# Side-chain preferences of a minibinder for a Nocardia OsmC family protein

A helical tyrosine, touched by both the helix and the sheet of a 72-residue minibinder, distinguishes this site on the target, an OsmC family protein from Nocardia. All structures and binding outcomes described here are computed rather than measured.

Target sequence: MTTELSTPLNDIVEATGRAVAADPAQATVVFRAAGTPEGTVGSAIALGRYTVRVDEPPALGGDGSAPNPVEVYLASLIACQVVTYRFWAQRLGVTIDDLAIEAEGDLDVRGGFGPA

Starting binder: DDDDDDILLILRIAFRVFLSLTVPVAKILGEKVTIRASIIFRNNDGSLFRITYKLERDGNKISPRFDIERLN

Predicted starting complex, target first:
Amino acid sequence: MTTELSTPLNDIVEATGRAVAADPAQATVVFRAAGTPEGTVGSAIALGRYTVRVDEPPALGGDGSAPNPVEVYLASLIACQVVTYRFWAQRLGVTIDDLAIEAEGDLDVRGGFGPA
Amino acid sequence: DDDDDDILLILRIAFRVFLSLTVPVAKILGEKVTIRASIIFRNNDGSLFRITYKLERDGNKISPRFDIERLN
């Protein structure tokens, strides 16, 4: 870290390190989610201070009004990849000139419905 | 030993994140999760690298594939 000029991210990392050294409990960050049913099989989900909706396509018994749980999971996987690349590129002084990510997940619908 | 090591470190961390996030859900969702990405990294010396990768988890089988190409 001493090989780079200070950046806002490096300042945050250093301040966090001092806080954890003074109080190890500061190393832990908790994220929370809470959900309630909405519609036929959908959900309204609080993610910290934000709210998202999750549903299913009609073929899977939903109202088609929002992404389904698989799509939300794939979105989180992509988002974590983006955060990881951008965070560490900034920390290590490497520039990202382009980034494109796709994700897919297979679902065996027999597992969701069970054997008929 | 050089800026290429930084790129490889970033790729290793991103791979570990993929592994961590796909273990529990692969058992629930029934099977295969795939990420494909294309990235262009630029080092401080101006060298450019294109990384194209596919990371696939099929149950317990993990199949990383990536190509690294210097562009200049």
């Amino acid at each position: 870290m001493t090989t780079e000029l200070s950046t806002p991210l490096n300042d945050i990392v250093e301040a966090t390190g001092r806080a954890v050294a003074a109080d190890p409990a500061q190393a832990t960050v908790v994220f929370r989610a809470a959900g309630t049913p909405e519609g036929t099989v959908g959900s309204a989900i609080a993610l910290g201070r934000y709210t998202v909706r999750v549903d299913e396509p009609p073929a899977l018994g939903g109202d088609g009004s929002a992404p389904n749980p698989v799509e939300v999971y794939l979105a989180s996987l992509i988002a974590c990849q983006v955060v990881t690349y951008r965070f560490w590129a900034q920390r290590l002084g490497v520039t990202i000139d382009d980034l494109a990510i796709e994700a897919e997940g297979d679902l065996d619908v027999r597992g969701g419905f069970g054997p008929a | 030993d050089d800026d290429d090591d930084d790129i490889l470190l970033i790729l290793r961390i991103a791979f570990r994140v993929f592994l961590s996030l796909t273990v529990p859900v692969a058992k629930i969702l029934g099977e295969k999760v795939t990420i494909r990405a294309s990235i262009i990294f630029r080092n401080n010396d101006g060298s450019l690298f294109r990384i194209t990768y596919k990371l696939e988890r099929d149950g317990n089988k993990i199949s990383p594939r990536f190509d690294i190409e210097r562009l200049n």

The tyrosine is Y85. The binder's helix lies along the target's helical surface from V70 to L92, its first strand pairs with the target's backbone between T95 and D106, and Y53 on its second strand hydrogen-bonds to target Q81 and Y85. Substitutions are always in the binder, and each trial is compared with the parent sequence, the best design up to that point.

## 1. Positions 17 and 37

With V to N at position 17 and A to V at position 37, predicted affinity rises. On the helix, N17 turns a marginal contact into packing against target C80 and a hydrogen bond to T84. On the first strand, V37 keeps alanine's contact with target I101 and also reaches Y85. This trial alone cannot divide the credit, and both substitutions enter the parent sequence.

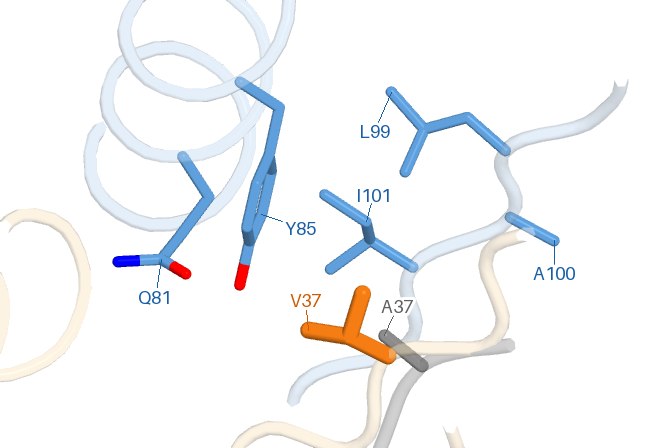
A to V at position 37, with the old side chain gray, the new one orange, and target residues including Y85 and I101 blue. In every panel, a dashed line is a polar contact in that particular model; the discussion ignores those that don't recur across predictions.

## 2. Positions 17, 34 and 36

A variant with N to Q at position 17, T to N at position 34 and R to Y at position 36 is indistinguishable from the parent sequence in predicted binding. Q17 loses the hydrogen bond to target T84. On the strand, N34 and Y36 both hydrogen-bond to and pack against target E104, perhaps compensating for arginine's lost salt bridge. None is retained.

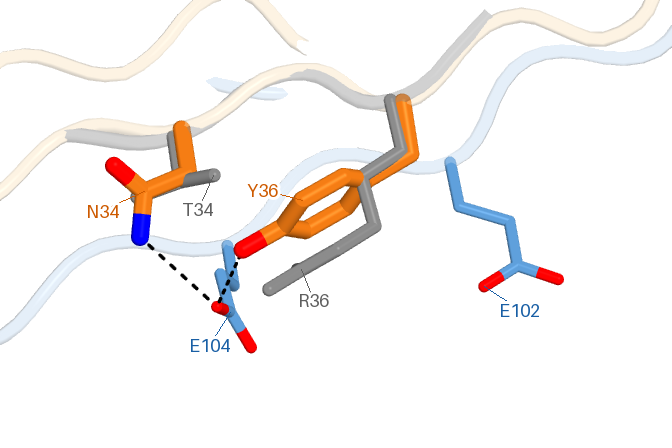
R to Y at position 36 and T to N at position 34, with target E102 and E104.

## 3. Positions 28 and 55

The binder is modified through I to V at position 28 and L to Y at position 55, and its modelled affinity falls. Helical I28 only grazes target L107, as second-strand L55 does Q81, and neither replacement holds a steady contact. Such small losses do not explain the decline. The parent sequence stands.

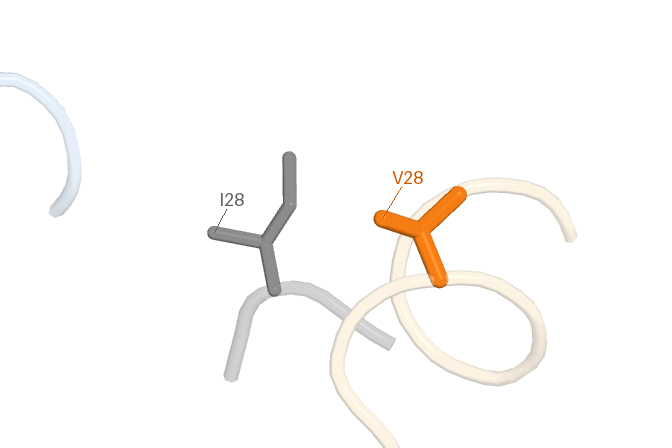
I to V at position 28, with the old binder superimposed on the new pose and no target residue near enough to draw.

## 4. Position 17

Scoring N to V at position 17 suggests unchanged binding, so N17 stays. Valine gives up the hydrogen bond to target T84 and most of the contact with C80 at no apparent cost. Because this variant differs from the starting binder only by V37, that larger hydrophobic side chain probably accounts for the gain in trial 1.

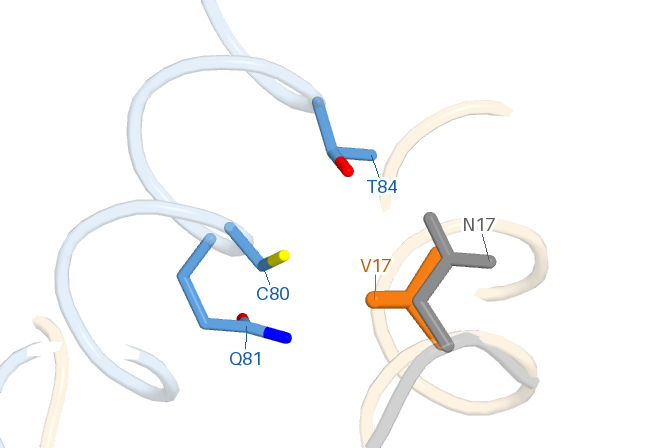
N to V at position 17, beside target C80, Q81 and T84.

## 5. Positions 7 and 14

Predicted binding with I to E at position 7 and A to I at position 14 worsens. E7 loses a faint contact with target V94. I14 still meets target Y85 but lacks the backbone hydrogen bond to Q81, while binder I10 loses Y85 and W88. Either bulk at 14 or a charge near a hydrophobic patch may unseat the helix, and neither substitution is kept.

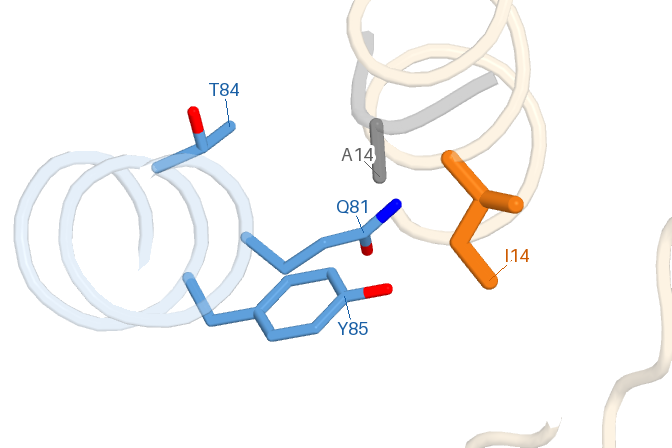
A to I at position 14, beside target Q81, T84 and Y85.

## 6. Position 43

With N to T at position 43, computed affinity rises, and T43 joins the parent sequence. This strand residue merely exchanges a glancing contact with target V94 for one with T95, but the binder as a whole shifts. Its D6, I10 and L11 gain packing against target V94, I96 and Y85 respectively, while helix packing against T84, C80 and V70 is lost.

The strand pairing also moves, so that binder T34 now bonds to target D106 instead of E104. Threonine, being β-branched, suits strands and may favor this arrangement, although its own contacts do not explain the gain.

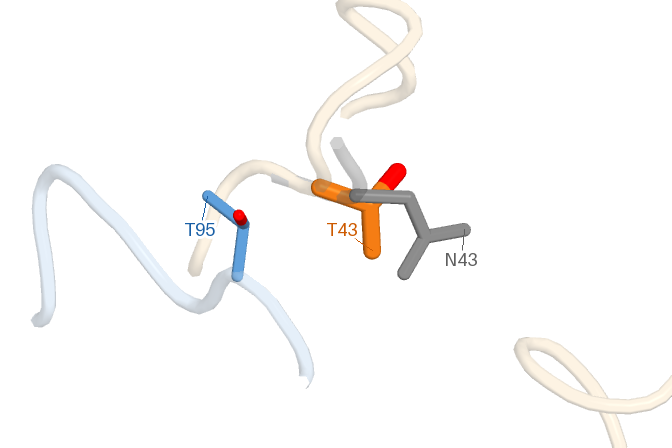
N to T at position 43 near target T95, with the old binder superimposed on the new pose.

## 7. Position 7

The variant with I to V at position 7 matches the parent sequence in predicted binding and is not adopted. The shorter helical side chain no longer brushes target V94, which suggests that this contact contributes little.

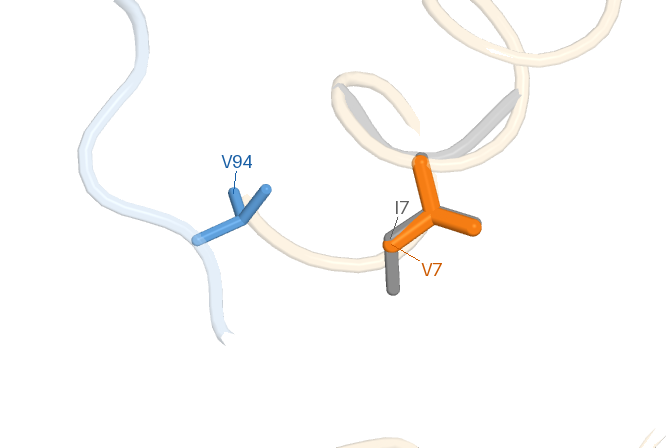
I to V at position 7, near target V94.

## 8. Positions 13 and 35

The binder receives I to R at position 13 and I to L at position 35, and its predicted affinity falls sharply. Helical R13 still lies against target W88, while strand residue 35 leaves target Y73 for L77, Q81 and A103. The binder shifts and forfeits the helix contacts gained in trial 6. The new charge or the loss of β-branching could be responsible, and both substitutions are discarded.

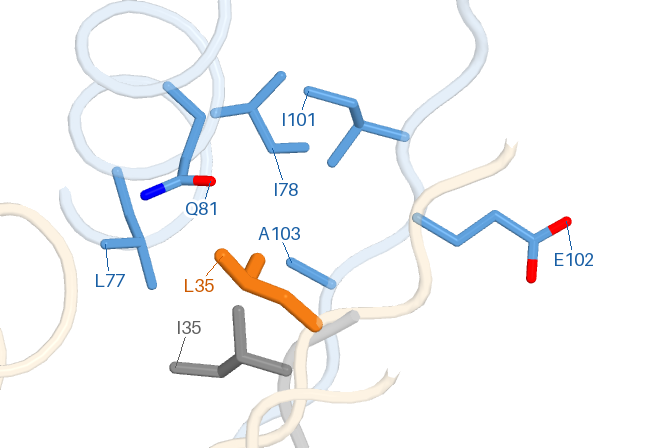
I to L at position 35 near target L77, Q81 and A103, with the old binder superimposed on the new pose.

## 9. Positions 33 and 34

Scoring V to Q at position 33 with T to K at position 34 suggests poorer binding. Q33 gains packing against target L107, and K34 rests on D106 while preserving the backbone pairing, so the contacts offer no clear cause. Removing adjacent β-branched residues may weaken the strand, or a polar amide may suit the target's leucine poorly. Neither is carried forward.

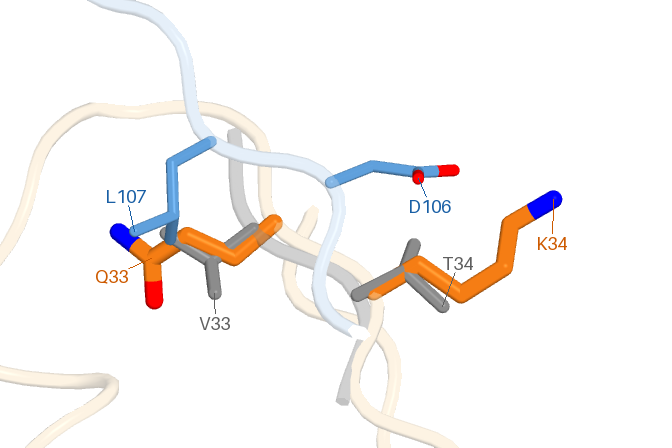
T to K at position 34 and V to Q at position 33, with target D106 and L107.

## 10. Positions 17, 26 and 39

Modelled binding with N to V at position 17, A to M at position 26 and I to T at position 39 improves. On the helix, V17 drops the hydrogen bond to target T84, and residue 26 has no lasting target contact in either form. On the strand, T39 preserves isoleucine's branching and its packing against target Y85 and I101. Elsewhere, binder T22 trades contact with target L77 for a hydrogen bond to Y73. No single substitution can be credited, and all three enter the parent sequence.

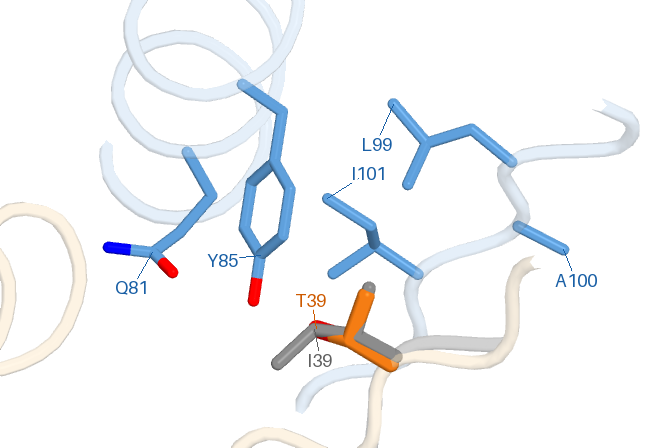
I to T at position 39, among target residues including Y85, L99 and I101.

## 11. Position 42

With R to K at position 42, expected affinity stays where it was, and arginine remains. Lysine loses packing against target D97 but keeps the backbone bond to it and the salt bridge to D98. Either positive side chain appears to suit this acidic loop.

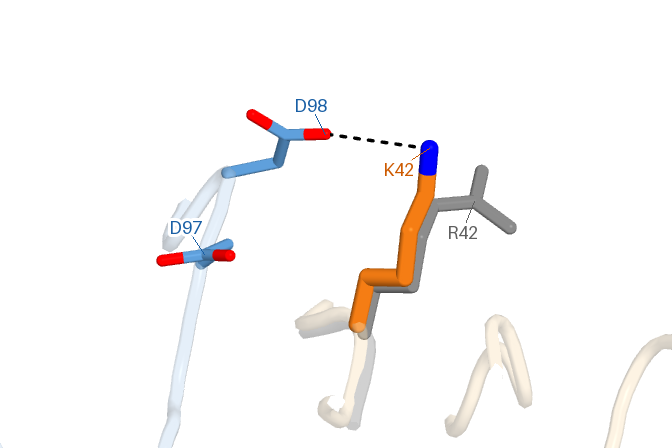
R to K at position 42, beside target D97 and D98.

## 12. Position 9

Set against the parent sequence, the variant with L to K at position 9 is predicted to bind equally well. Both side chains only skim target L92, so this helical position is probably peripheral enough to accept a charge. L9 is retained.

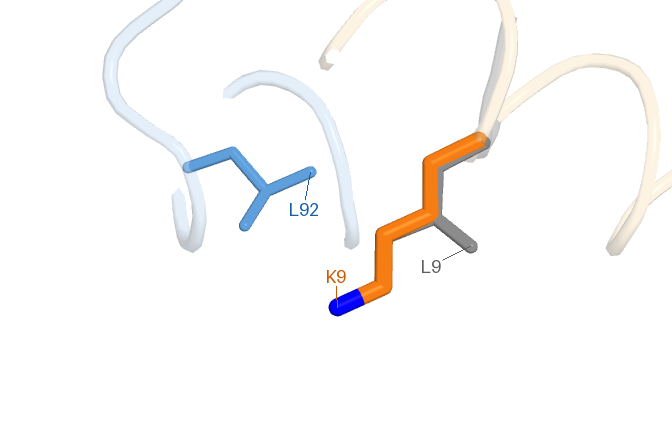
L to K at position 9, near target L92.

## 13. Positions 37 and 53

The binder is altered through V to F at position 37 and Y to A at position 53, and its computed affinity drops steeply. F37 meets target Q81 and A103 in place of L77. On the second strand, alanine cannot reproduce tyrosine's packing against target Q81 or its hydrogen bond to Y85. Losing that anchor is a plausible cause, though crowding by phenylalanine may also matter. Both are rejected.

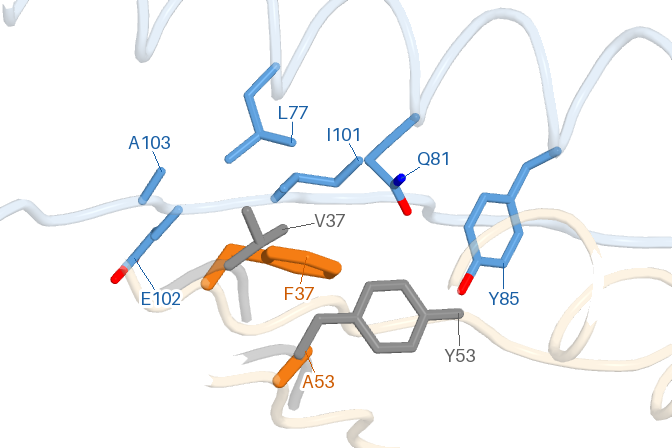
V to F at position 37 and Y to A at position 53, with target residues including L77, Q81, Y85 and A103.

## 14. Positions 38 and 42

Scoring S to I at position 38 with R to K at position 42 suggests no change in binding, and neither is kept. Residue 38 pairs with target E102 through its backbone, which either amino acid can supply. K42 reproduces arginine's contacts with target D97 and D98.

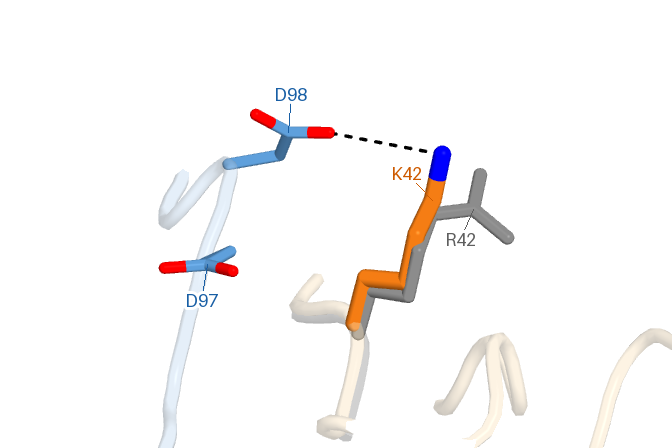
R to K at position 42, with target D97 and D98.

## 15. Positions 10 and 44

Predicted binding with I to V at position 10 and N to S at position 44 holds. V10 loses target A89 and L92 but keeps Y85, W88 and I96, and new packing by its helix neighbors I7 and L9 may compensate. In the loop, S44 touches target T95 as asparagine does. The parent sequence is unchanged.

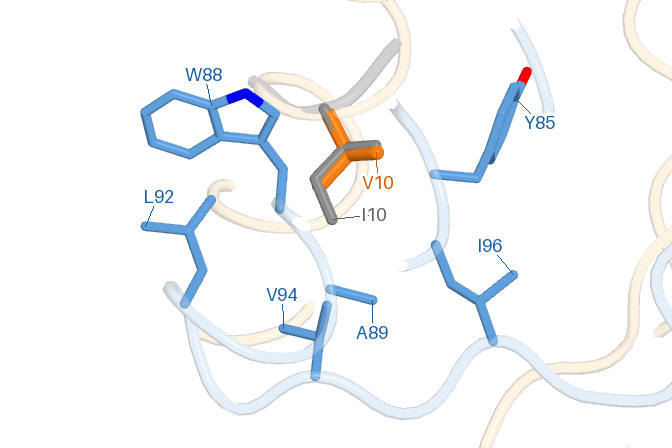
I to V at position 10, among target Y85, W88, A89, L92, V94 and I96.

## 16. Positions 6, 42 and 44

With D to K at position 6, R to K at position 42 and N to K at position 44, modelled affinity stays level. Helical K6 maintains packing against target L92 and V94 and adds a hydrogen bond to the L92 backbone. K42 and K44 preserve the contacts with target D97, D98 and T95. The added positive charge brings no evident benefit, and none is adopted.

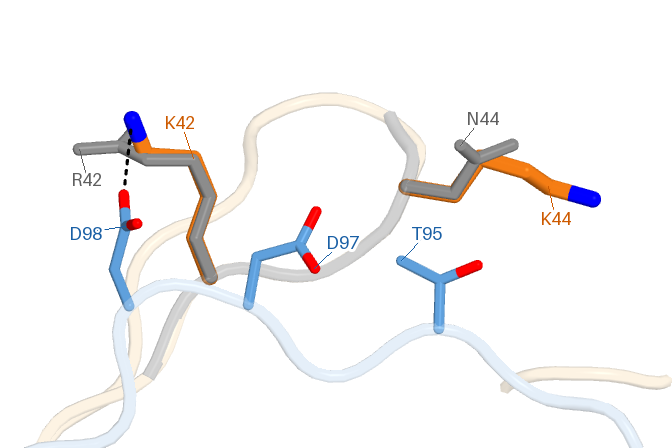
R to K at position 42 and N to K at position 44, with target T95, D97 and D98.

## 17. Positions 6 and 34

A variant with D to K at position 6 and T to K at position 34 equals the parent sequence in computed binding and is set aside. K6 again bonds to the backbone of target L92, and K34 keeps the pairing with D106. This tolerance of K34 points to Q33 as the likelier liability in trial 9, although the surrounding sequences differ.

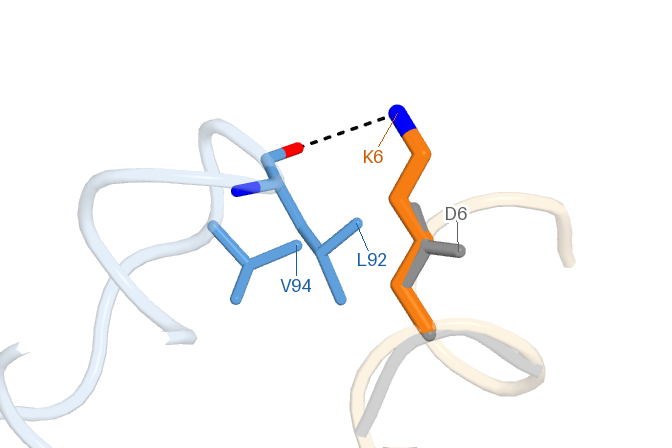
D to K at position 6, beside target L92 and V94.

## 18. Positions 6, 7 and 44

The binder takes D to E at position 6, I to M at position 7 and N to H at position 44, and its predicted affinity holds steady. E6 and H44 keep their predecessors' contacts, while the longer M7 settles against target V94 and I96. Extra packing at this end of the helix seems to add little, and the variant is not carried forward.

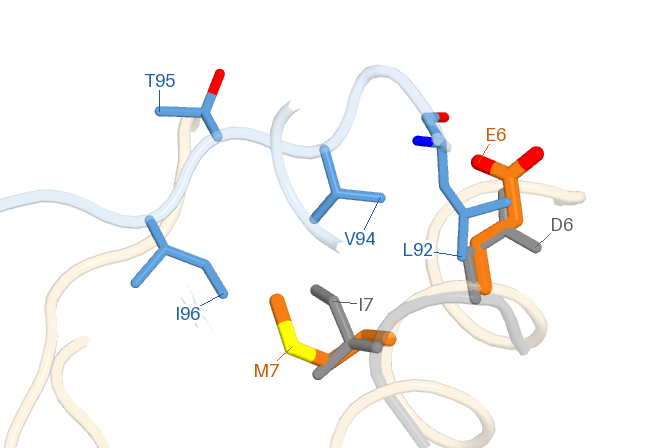
D to E at position 6 and I to M at position 7, with target L92, V94, T95 and I96.

## 19. Positions 21, 34 and 53

Scoring L to Y at position 21, T to S at position 34 and Y to R at position 53 suggests poorer binding. Helical Y21 retains target L77 and C80, adds Y73 and S76, and hydrogen-bonds to the latter. S34 preserves the backbone pairing. R53 still hydrogen-bonds to target Y85 but no longer lies against Q81. Together with trial 13, this hints that the ring at 53 matters, though neither trial isolates it. The parent sequence stands.

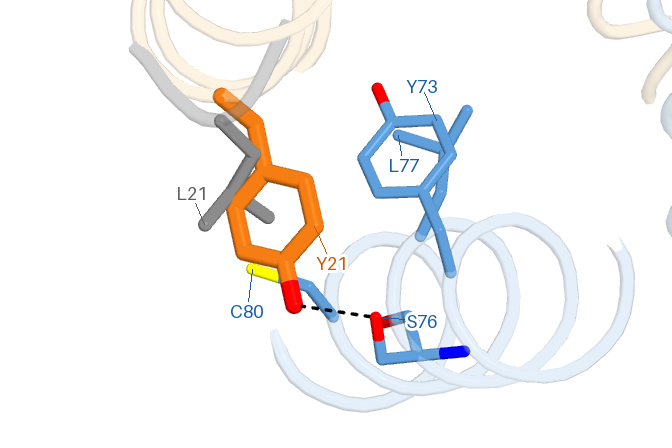
L to Y at position 21, with target Y73, S76, L77 and C80.

## The resulting design and what the target favors

The best design is that of trial 10: DDDDDDILLILRIAFRVFLSLTVPVMKILGEKVTIRVSTIFRTNDGSLFRITYKLERDGNKISPRFDIERLN

It differs from the starting binder by M26, V37, T39 and T43, and is predicted to bind far better.

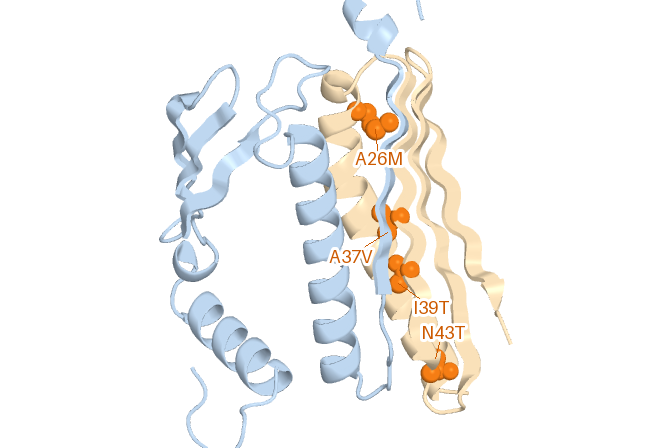
The final complex, with the target pale blue, the binder pale orange, and side chains that differ from the start as orange spheres.

The predictions favor a largely hydrophobic helix face. Binder I10 sits among target Y85, W88, A89, L92 and I96, with valine also tolerated. Binder L11 and the small A14 meet Y85, I13 meets W88, and F18 and L21 cover L77.

Along the first strand, they favor backbone pairing through the even positions from 32 to 42, with compact β-branched side chains at 33, 35, 37, 39 and 43. The evidence is most direct for V37 and T43. Arginine or lysine at 42 complements target D98, while binder F41 and Y53 bring aromatic side chains to target Y85.

Positions 6, 9, 38 and 44 accept the replacements tried, and position 17 needs no hydrogen bond. The predictions argue against charge at 7 or 13, bulk at 14, 21 or 37, loss of β-branching at 33 or 35, replacement of Y53, and V28 combined with Y55, although each of these is tested only alongside other substitutions.